The target is a type II toxin-antitoxin system MqsR family toxin from Clostridiaceae.

Target sequence: MITGSWIEDPESVEAFLVEMKNRIQDSYENVKIIKRMRSEDKTFNFQVQYGLTHEIICKELLKLDISNYCYTDNDYDSKRGGVVWIFGQTLIYPGIYSYPEVYIKLKLNSKVICLSFHEKEYPLEYPYN

Starting minibinder: MEEVVELMIKLFSEFQIELLEKVLKMGGKEKEKGLKAREIMRKNFVKLVHEVIEELKEEEAKQ

In silico complex, binder last:
């Protein structure tokens, strides 16, 4: 039994990405970005700081590929469990000059649930880069 | 409230882009000051947005 995070095989990561992108390409309304408008919400603060609208975040998610994959983990914050998928991406967007590396945590159900979209706090490792 | 905040984020993004375009046409130390000013504005905009949110919540509580 694997405890903590693990690395999924490339086929599984590609399948996740295909399913995620299909939902996003169908409609940006299929993406739910989890955030509270509170001073400690890293995703909300990151969105505000860098002017990241819902549309912009959806477009950034569509840029993800297997080279951005970091690891898979259990969803410890969900009563129903499930898995979360962690990606990293250097944000290259007009008006952003610092090129921050973004920590992205995703979950798939009927929608794409974006649990985190904020600057990394620890080095990210990319097993398939 | 969420709609107003989303509009503030969008307009700030557009402002930041236009400011960058103009700053990049400056020379030497003025260009460096402009790039730094943009970063200072981003940090302070986060503070401003939270101040706005708190004041709007206070107004709702009075009703």
């Amino acid at each position: 039994m694997i405890t903590g995070s693990w690395i999924e095989d490339p086929e599984s990561v590609e399948a996740f990405l295909v399913e995620m992108k299909n939902r996003i390409q169908d409609s940006y309304e299929n993406v739910k970005i989890i955030k509270r408008m509170r001073s400690e919400d890293k995703t909300f603060n990151f969105q505000v700081q860098y002017g990241l609208t819902h549309e912009i975040i959806c477009k950034e998610l569509l840029k993800l590929d297997i080279s951005n994959y970091c690891y898979t983990d259990n969803d410890y914050d969900s009563k129903r469990g499930g898995v979360v998928w962690i990606f990293g991406q250097t944000l290259i967007y007009p008006g952003i000059y610092s090129y921050p590396e973004v920590y992205i945590k995703l979950k798939l159900n009927s929608k794409v649930i974006c649990l985190s979209f904020h600057e990394k706090e620890y080095p990210l490792e990319y097993p398939y880069n | 409230m969420e709609e107003v905040v989303e509009l503030m984020i969008k307009l700030f993004s557009e402002f930041q882009i236009e400011l960058l375009e103009k700053v990049l046409k400056m020379g030497g130390k003025e260009k460096e000051k402009g790039l730094k000013a943009r970063e200072i504005m981003r940090k302070n905009f986060v503070k401003l947005v939270h101040e706005v949110i708190e004041e709007l919540k206070e107004e709702e509580a009075k009703q």

Every structure and binding outcome here comes from computational prediction, and none is measured.

Would we regret ordering E6D/H50T, as far as binding goes? Probably: predicted binding is far worse, and the mutant finds no reliable placement on the target. In the starting design, binder E6 forms a salt bridge with target K35, while binder H50 lies against target R38, S39 and F44 and hydrogen-bonds to N45. Both replacements are shorter and may fall short of these partners, though we cannot tell which matters more.

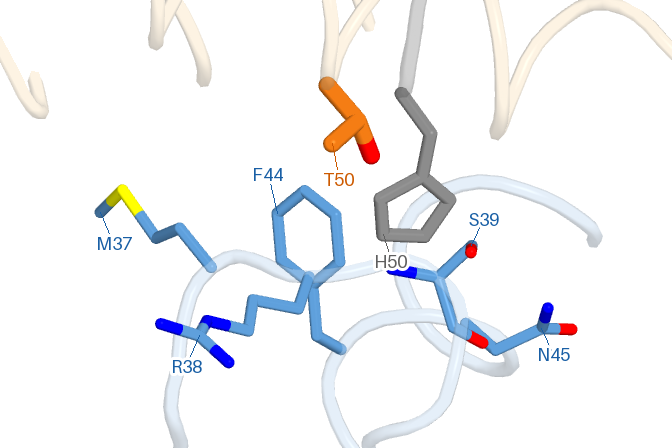
H50T beside target M37, R38, S39, F44 and N45, with the old side chain gray, the new one orange and target residues blue. Throughout, dashed lines are the polar contacts of just the one model drawn; the text counts only contacts that most of the models share.

With R42Q, is binding tightened or loosened? Tightened, by the look of the prediction. On the binder's second helix, arginine hydrogen-bonds to the backbone of target Q49 and G95. Glutamine gives up those bonds but still rests against target Q49 and Y50, and binder I17 gains contact with target Y93. A shorter, neutral side chain may let the neighboring surfaces settle together. This mutant becomes the parent sequence, on which further substitutions are made.

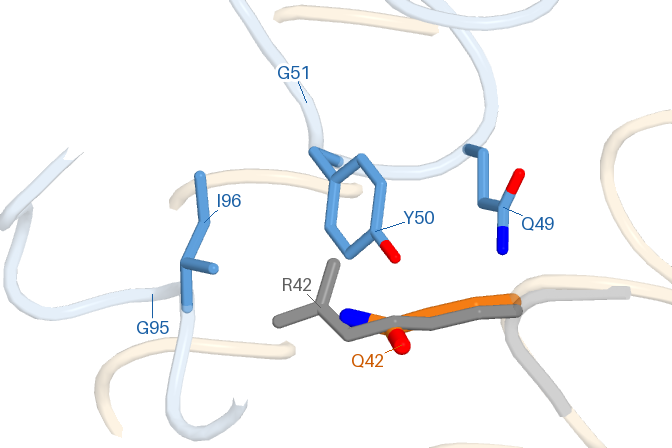
R42Q with target Q49, Y50, G51, G95 and I96.

Relative to the parent sequence, is L24Y a tighter or a looser binder? Looser, as modelled. Leucine on the first helix meets target Y97, whereas tyrosine finds no lasting partner. Binder I17 also loses target Y93, and binder Q42 loses target Y50, suggesting that the larger ring disturbs the fit beyond its own position.

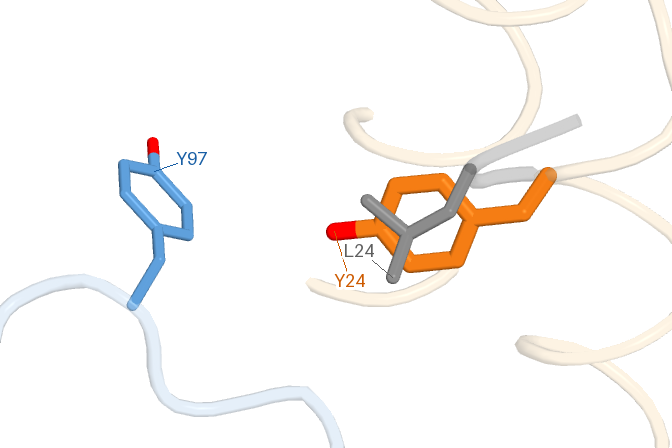
L24Y with target Y97.

Does S13H/F45Y compromise recognition of the target? Yes, predicted recognition suffers. Histidine trades binder S13's hydrogen bond to the target G51 backbone for contact with Y93, while still touching G51. Binder position 45 leans on target V48 with either ring. Again, binder I17 and Q42 lose target Y93 and Y50, respectively. Neither substitution can be blamed individually.

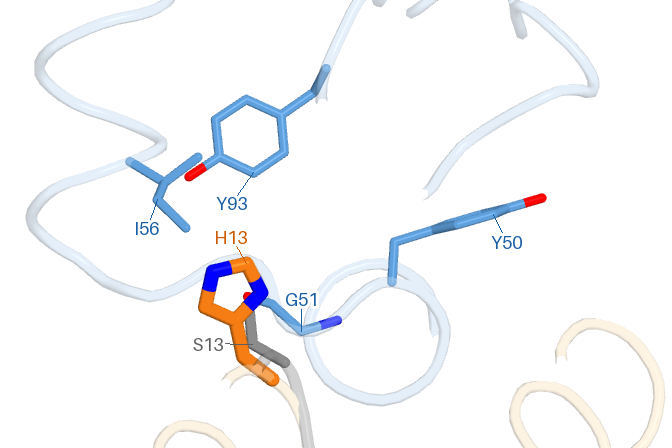
S13H with target Y50, G51, I56 and Y93.

Does V5M/F12Y make the binder less sticky toward the target? Yes, it is expected to be less sticky. Binder V5 nestles against target M37 and F44, but methionine only grazes F44. Binder position 12 skims the target with either ring, and binder I9 gains target T53. The lost hydrophobic fit at position 5 is a plausible cause, though untested alone.

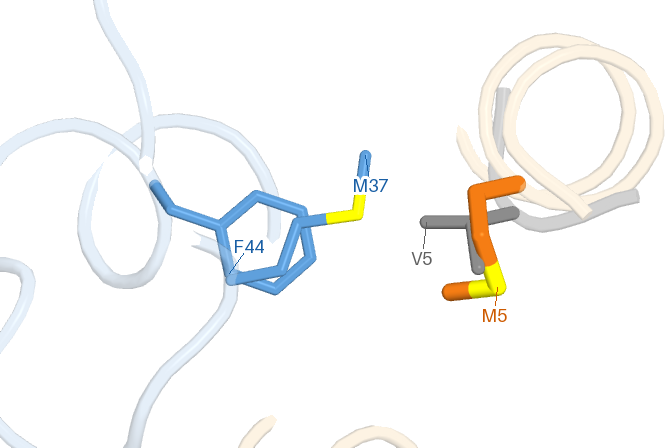
V5M with target M37 and F44.

Is V49P an order we would regret? Very likely, since computed binding is far worse and no dependable complex forms. Binder V49 sits against target F44 and V48 from within the second helix. Proline lacks the backbone hydrogen that a helix needs, so it probably distorts this whole binding surface.

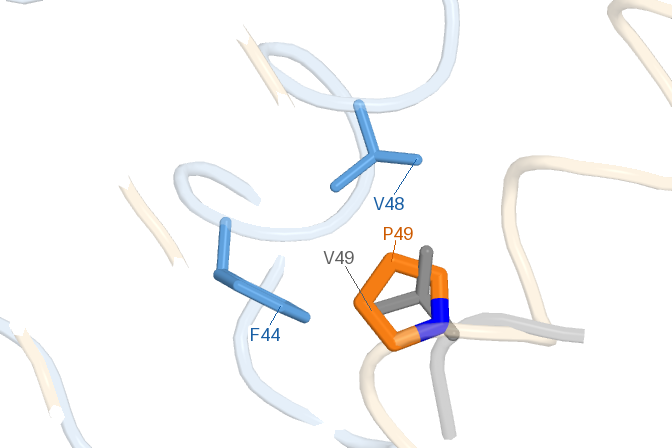
V49P with target F44 and V48.

Does K57M tighten or loosen binding? Seemingly neither, in the prediction. Lysine, late in the binder's second helix, only brushes target M37, and methionine holds no consistent contact. A hydrophobic side chain presumably gains little with nothing to bury itself against. The parent sequence stays as it is.

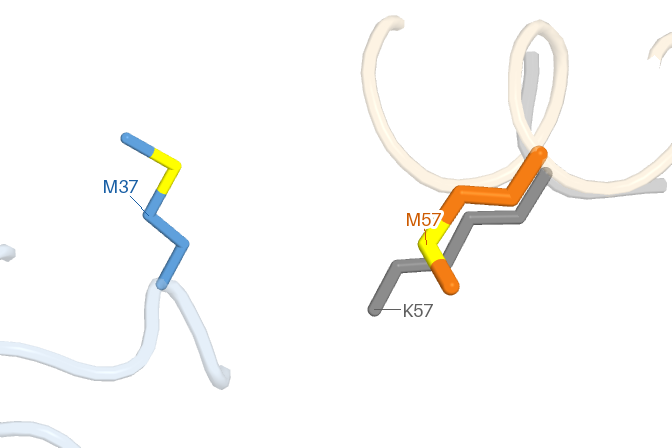
K57M with target M37.

Is L35V/V46S tighter or looser than the parent sequence? It is predicted to be much looser, with no convincing bound arrangement. Binder L35 normally reaches target Y97, and binder V46 fits against target N45, V48 and Q49. Valine shortens the first side chain and serine makes the second small and polar, so hydrophobic contact is probably lost at either or both.

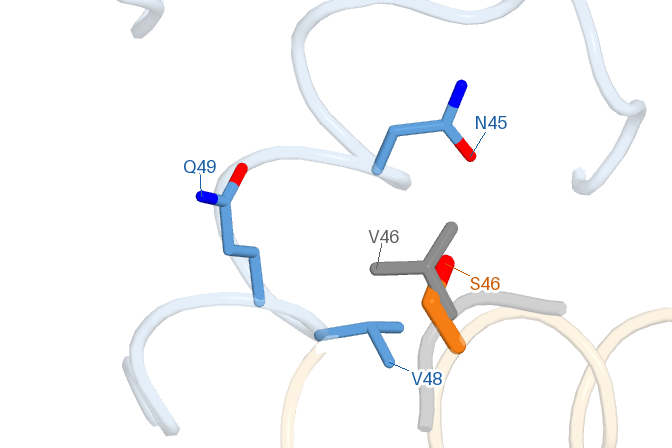
V46S with target N45, V48 and Q49.

Is recognition compromised by L24I? No, modelled recognition is about the same. Isoleucine touches target Y97 more lightly than leucine does, while binder S13 gains a hydrogen bond to target Y93 and binder Q42 gains one to the target G95 backbone. These changes may offset each other, and the parent sequence keeps leucine.

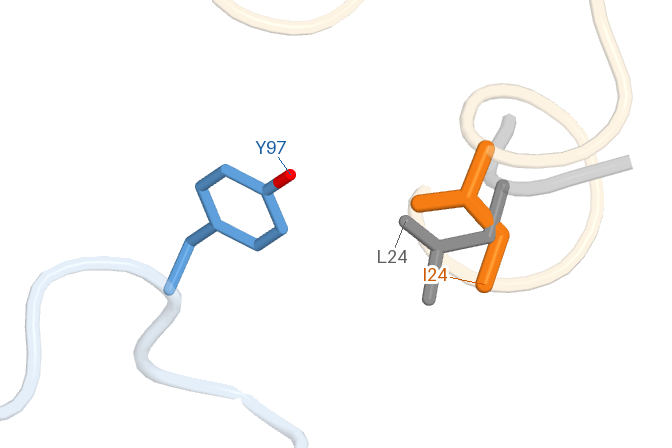
L24I with target Y97.

With I53R, does the binder become less sticky? Yes, far less, the prediction says. Arginine still meets target F44, as isoleucine does, but three contacts elsewhere disappear: binder E2 with target M37, binder E6's salt bridge with target K35, and binder H50 with target R38. A long, positive side chain may be unwelcome on a hydrophobic patch flanked by the target's own positive charges.

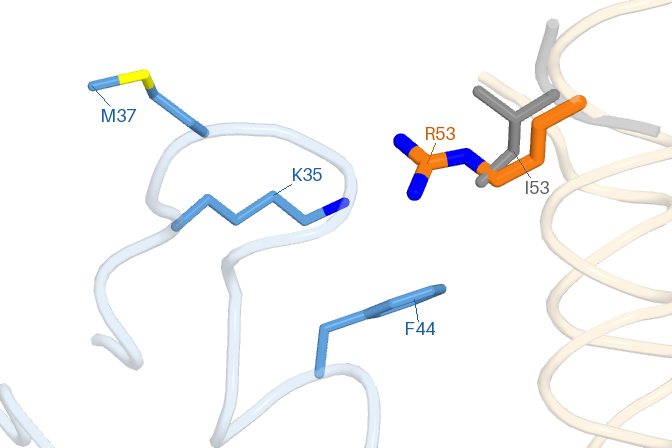
I53R with target K35, M37 and F44.

Would ordering Q42N/H50R be cause for regret? Probably, because expected binding falls sharply and the binder has no trustworthy position. Asparagine shortens binder Q42's reach toward target Q49 and Y50. Arginine replaces the binder H50 ring that bonds to target N45, and would put positive charge near target R38. Either could be responsible.

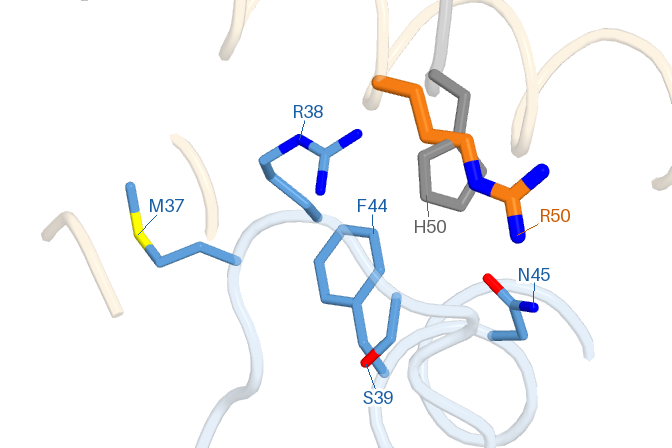
H50R with target M37, R38, S39, F44 and N45.

What about V46Y/H50K: is binding tightened or loosened? Greatly loosened, it appears, as the prediction settles on no credible complex. Tyrosine may be too bulky for binder V46's place against target N45, V48 and Q49, and lysine cannot mimic the flat ring of binder H50. Three different replacements of that histidine now accompany large losses, although each comes with a second substitution.

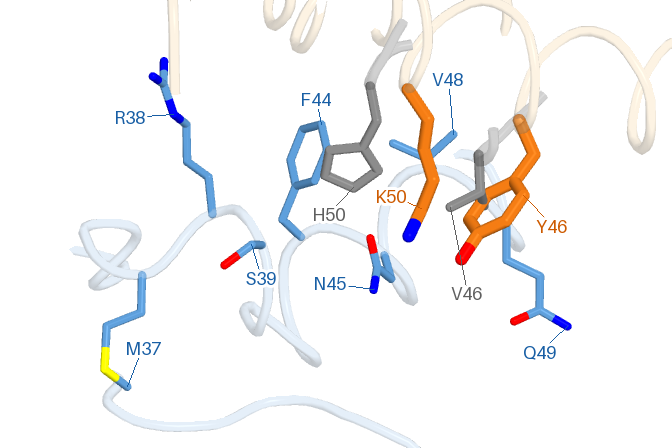
V46Y/H50K with target M37, R38, S39, F44, N45, V48 and Q49.

Set against the parent sequence, does R38G bind more tightly or more loosely? Far more loosely, by prediction, and its placement is uncertain. Binder R38 hydrogen-bonds to the backbone of target G95. Glycine removes the entire side chain and also makes a helix more flexible, so the cost may lie in lost bulk and helix stability.

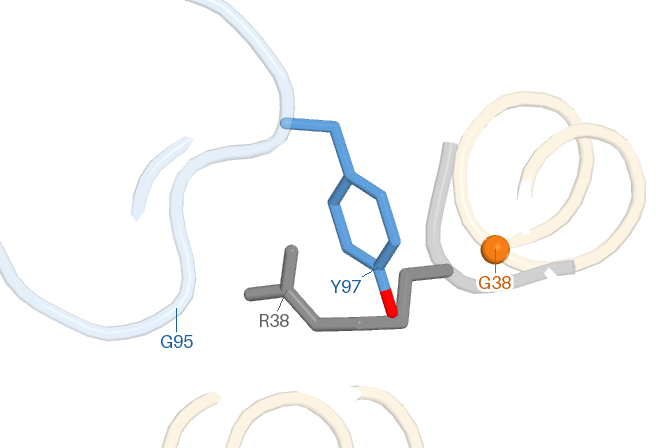
R38G with target G95 and Y97.

Does F12L/I17A compromise recognition? No, computed recognition is essentially unaffected. Binder position 12 stays marginal, while alanine gives up binder I17's contacts with target Y93 and P94 and merely skims G95. Binder Q42 and F45 lose target Y50 and V48, respectively. In apparent compensation, binder I9 gains target T53 and binder Q16 bonds to the target Q49 backbone. Neither substitution is kept.

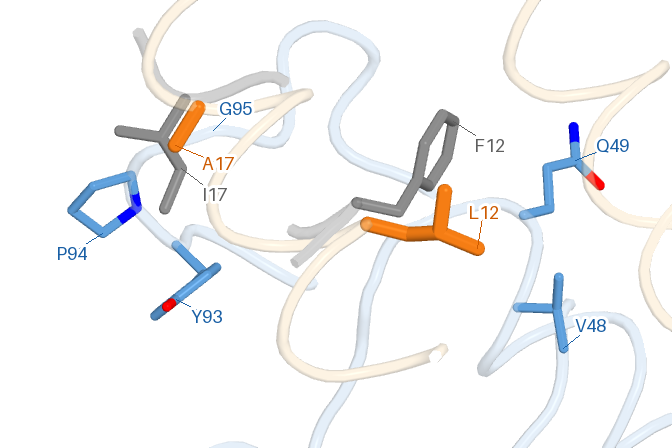
F12L/I17A with target V48, Q49, Y93, P94 and G95.

Is the binder less sticky with I53M? Yes, less sticky as modelled. Methionine keeps isoleucine's contact with target F44 and even adds M37, so the contacts do not explain the loss. Perhaps the compact, branched isoleucine holds its shape better than either flexible replacement.

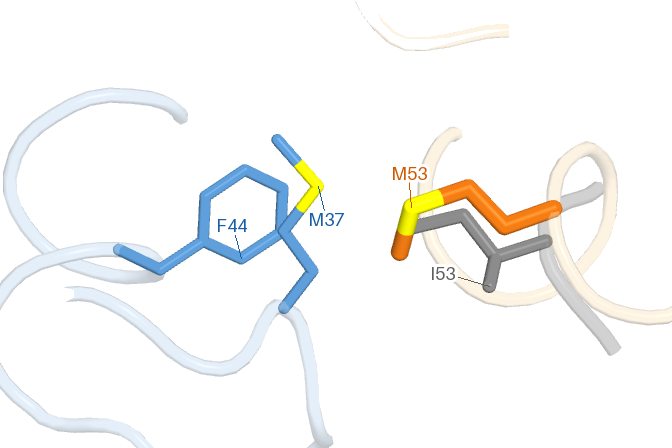
I53M with target M37 and F44.

Might we regret ordering I17W? Probably, as predicted binding gets worse. Binder I17 touches target Y93 and P94, but tryptophan retains only P94, and binder L24 loses target Y97. Since alanine is tolerated here alongside F12L, the likely trouble is excess bulk against this target loop.

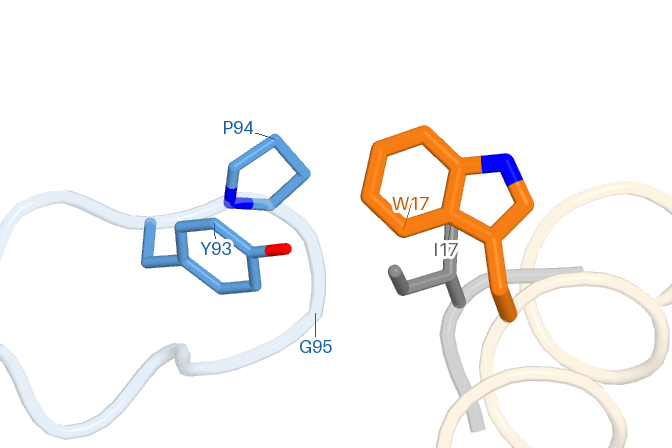
I17W with target Y93, P94 and G95.

With S13V, does binding tighten or loosen? It loosens greatly in the prediction, leaving no well-defined complex. Binder S13 sits against target G51 and hydrogen-bonds to its backbone. Valine has no polar group and branches close to the helix, so it may crowd the glycine while offering its backbone no partner.

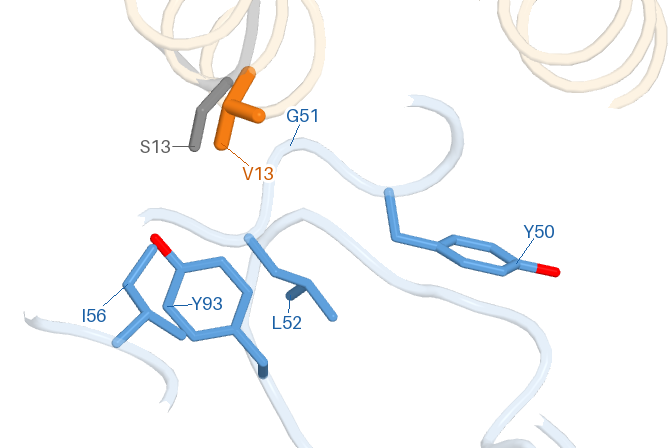
S13V, laid onto the earlier design's pose, with target Y50, G51, L52, I56 and Y93.

Compared with the parent sequence, is R38F/F45Y tighter or looser? Tighter, the modelling suggests. Phenylalanine replaces binder R38's hydrogen bond with a nonpolar contact on target G95, so that bond appears dispensable when a substantial side chain remains. Binder Y45 keeps target V48. Binder I9 gains target T53, and binder Q16 bonds to the target Q49 backbone and meets Y50, although binder Q42 loses target Q49. The credit belongs to the pair, and both enter the parent sequence.

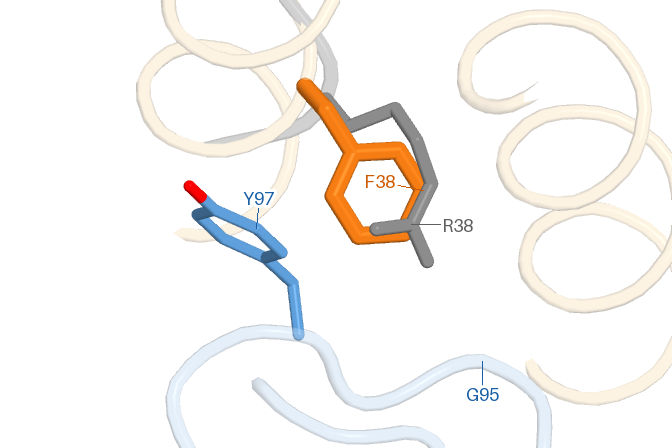
R38F with target G95 and Y97.

Does S13H/K57E compromise recognition of the target? No, predicted recognition improves, and both substitutions are kept. Histidine gives up binder S13's backbone hydrogen bond but spans target G51, I56 and Y93, and binder I9 gains target L52. Binder position 57 has no persistent contact before or after, though glutamate might suit the nearby positive target residues. S13H with F45Y fares worse earlier, without R38F and K57E, so the histidine's value may depend on its company.

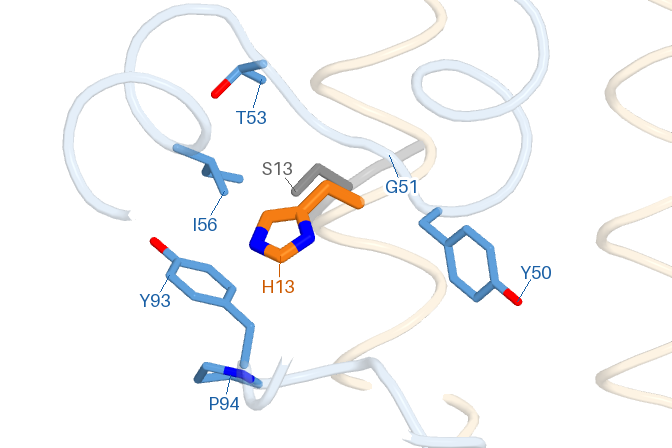
S13H with target Y50, G51, T53, I56, Y93 and P94.

The best design carries S13H/R38F/R42Q/F45Y/K57E and is predicted to bind far better than the start, with a confidently modelled interface.

Final sequence: MEEVVELMIKLFHEFQIELLEKVLKMGGKEKEKGLKAFEIMQKNYVKLVHEVIEELEEEEAKQ

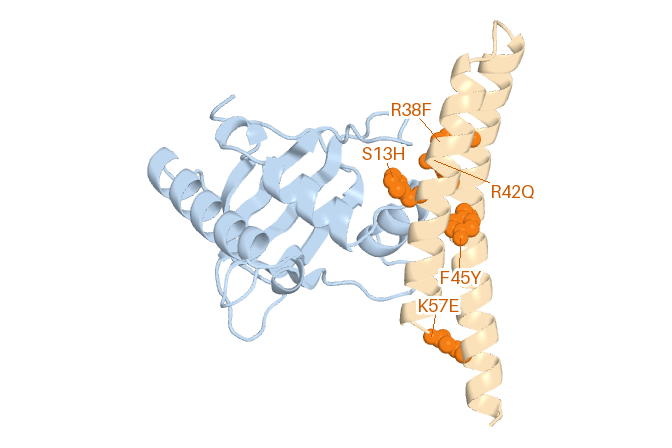
The final complex, with the target pale blue, the binder pale orange and side chains that differ from the start as orange spheres.

So what does this target want? The predictions favor compact hydrophobic side chains at binder V5, I9, V46, V49 and I53, covering the target surface around M37, F44 and V48. Beside them, they favor keeping binder E6 for target K35 and binder H50 for target N45, though neither is tested alone. Neutral, polar Q16 and Q42 on the binder supply hydrogen bonds to the target Q49 backbone.

Along the target loop from Y93 to Y97, the predictions favor aliphatic side chains such as binder I17, L20 and L35. Binder position 13 suits serine or, in the final combination, histidine, and the aromatic pair F38 and Y45 is favored together. They disfavor proline at binder position 49, glycine at 38, valine at 13, large rings at 17 or 24, and long, flexible side chains at 53, especially a positively charged one.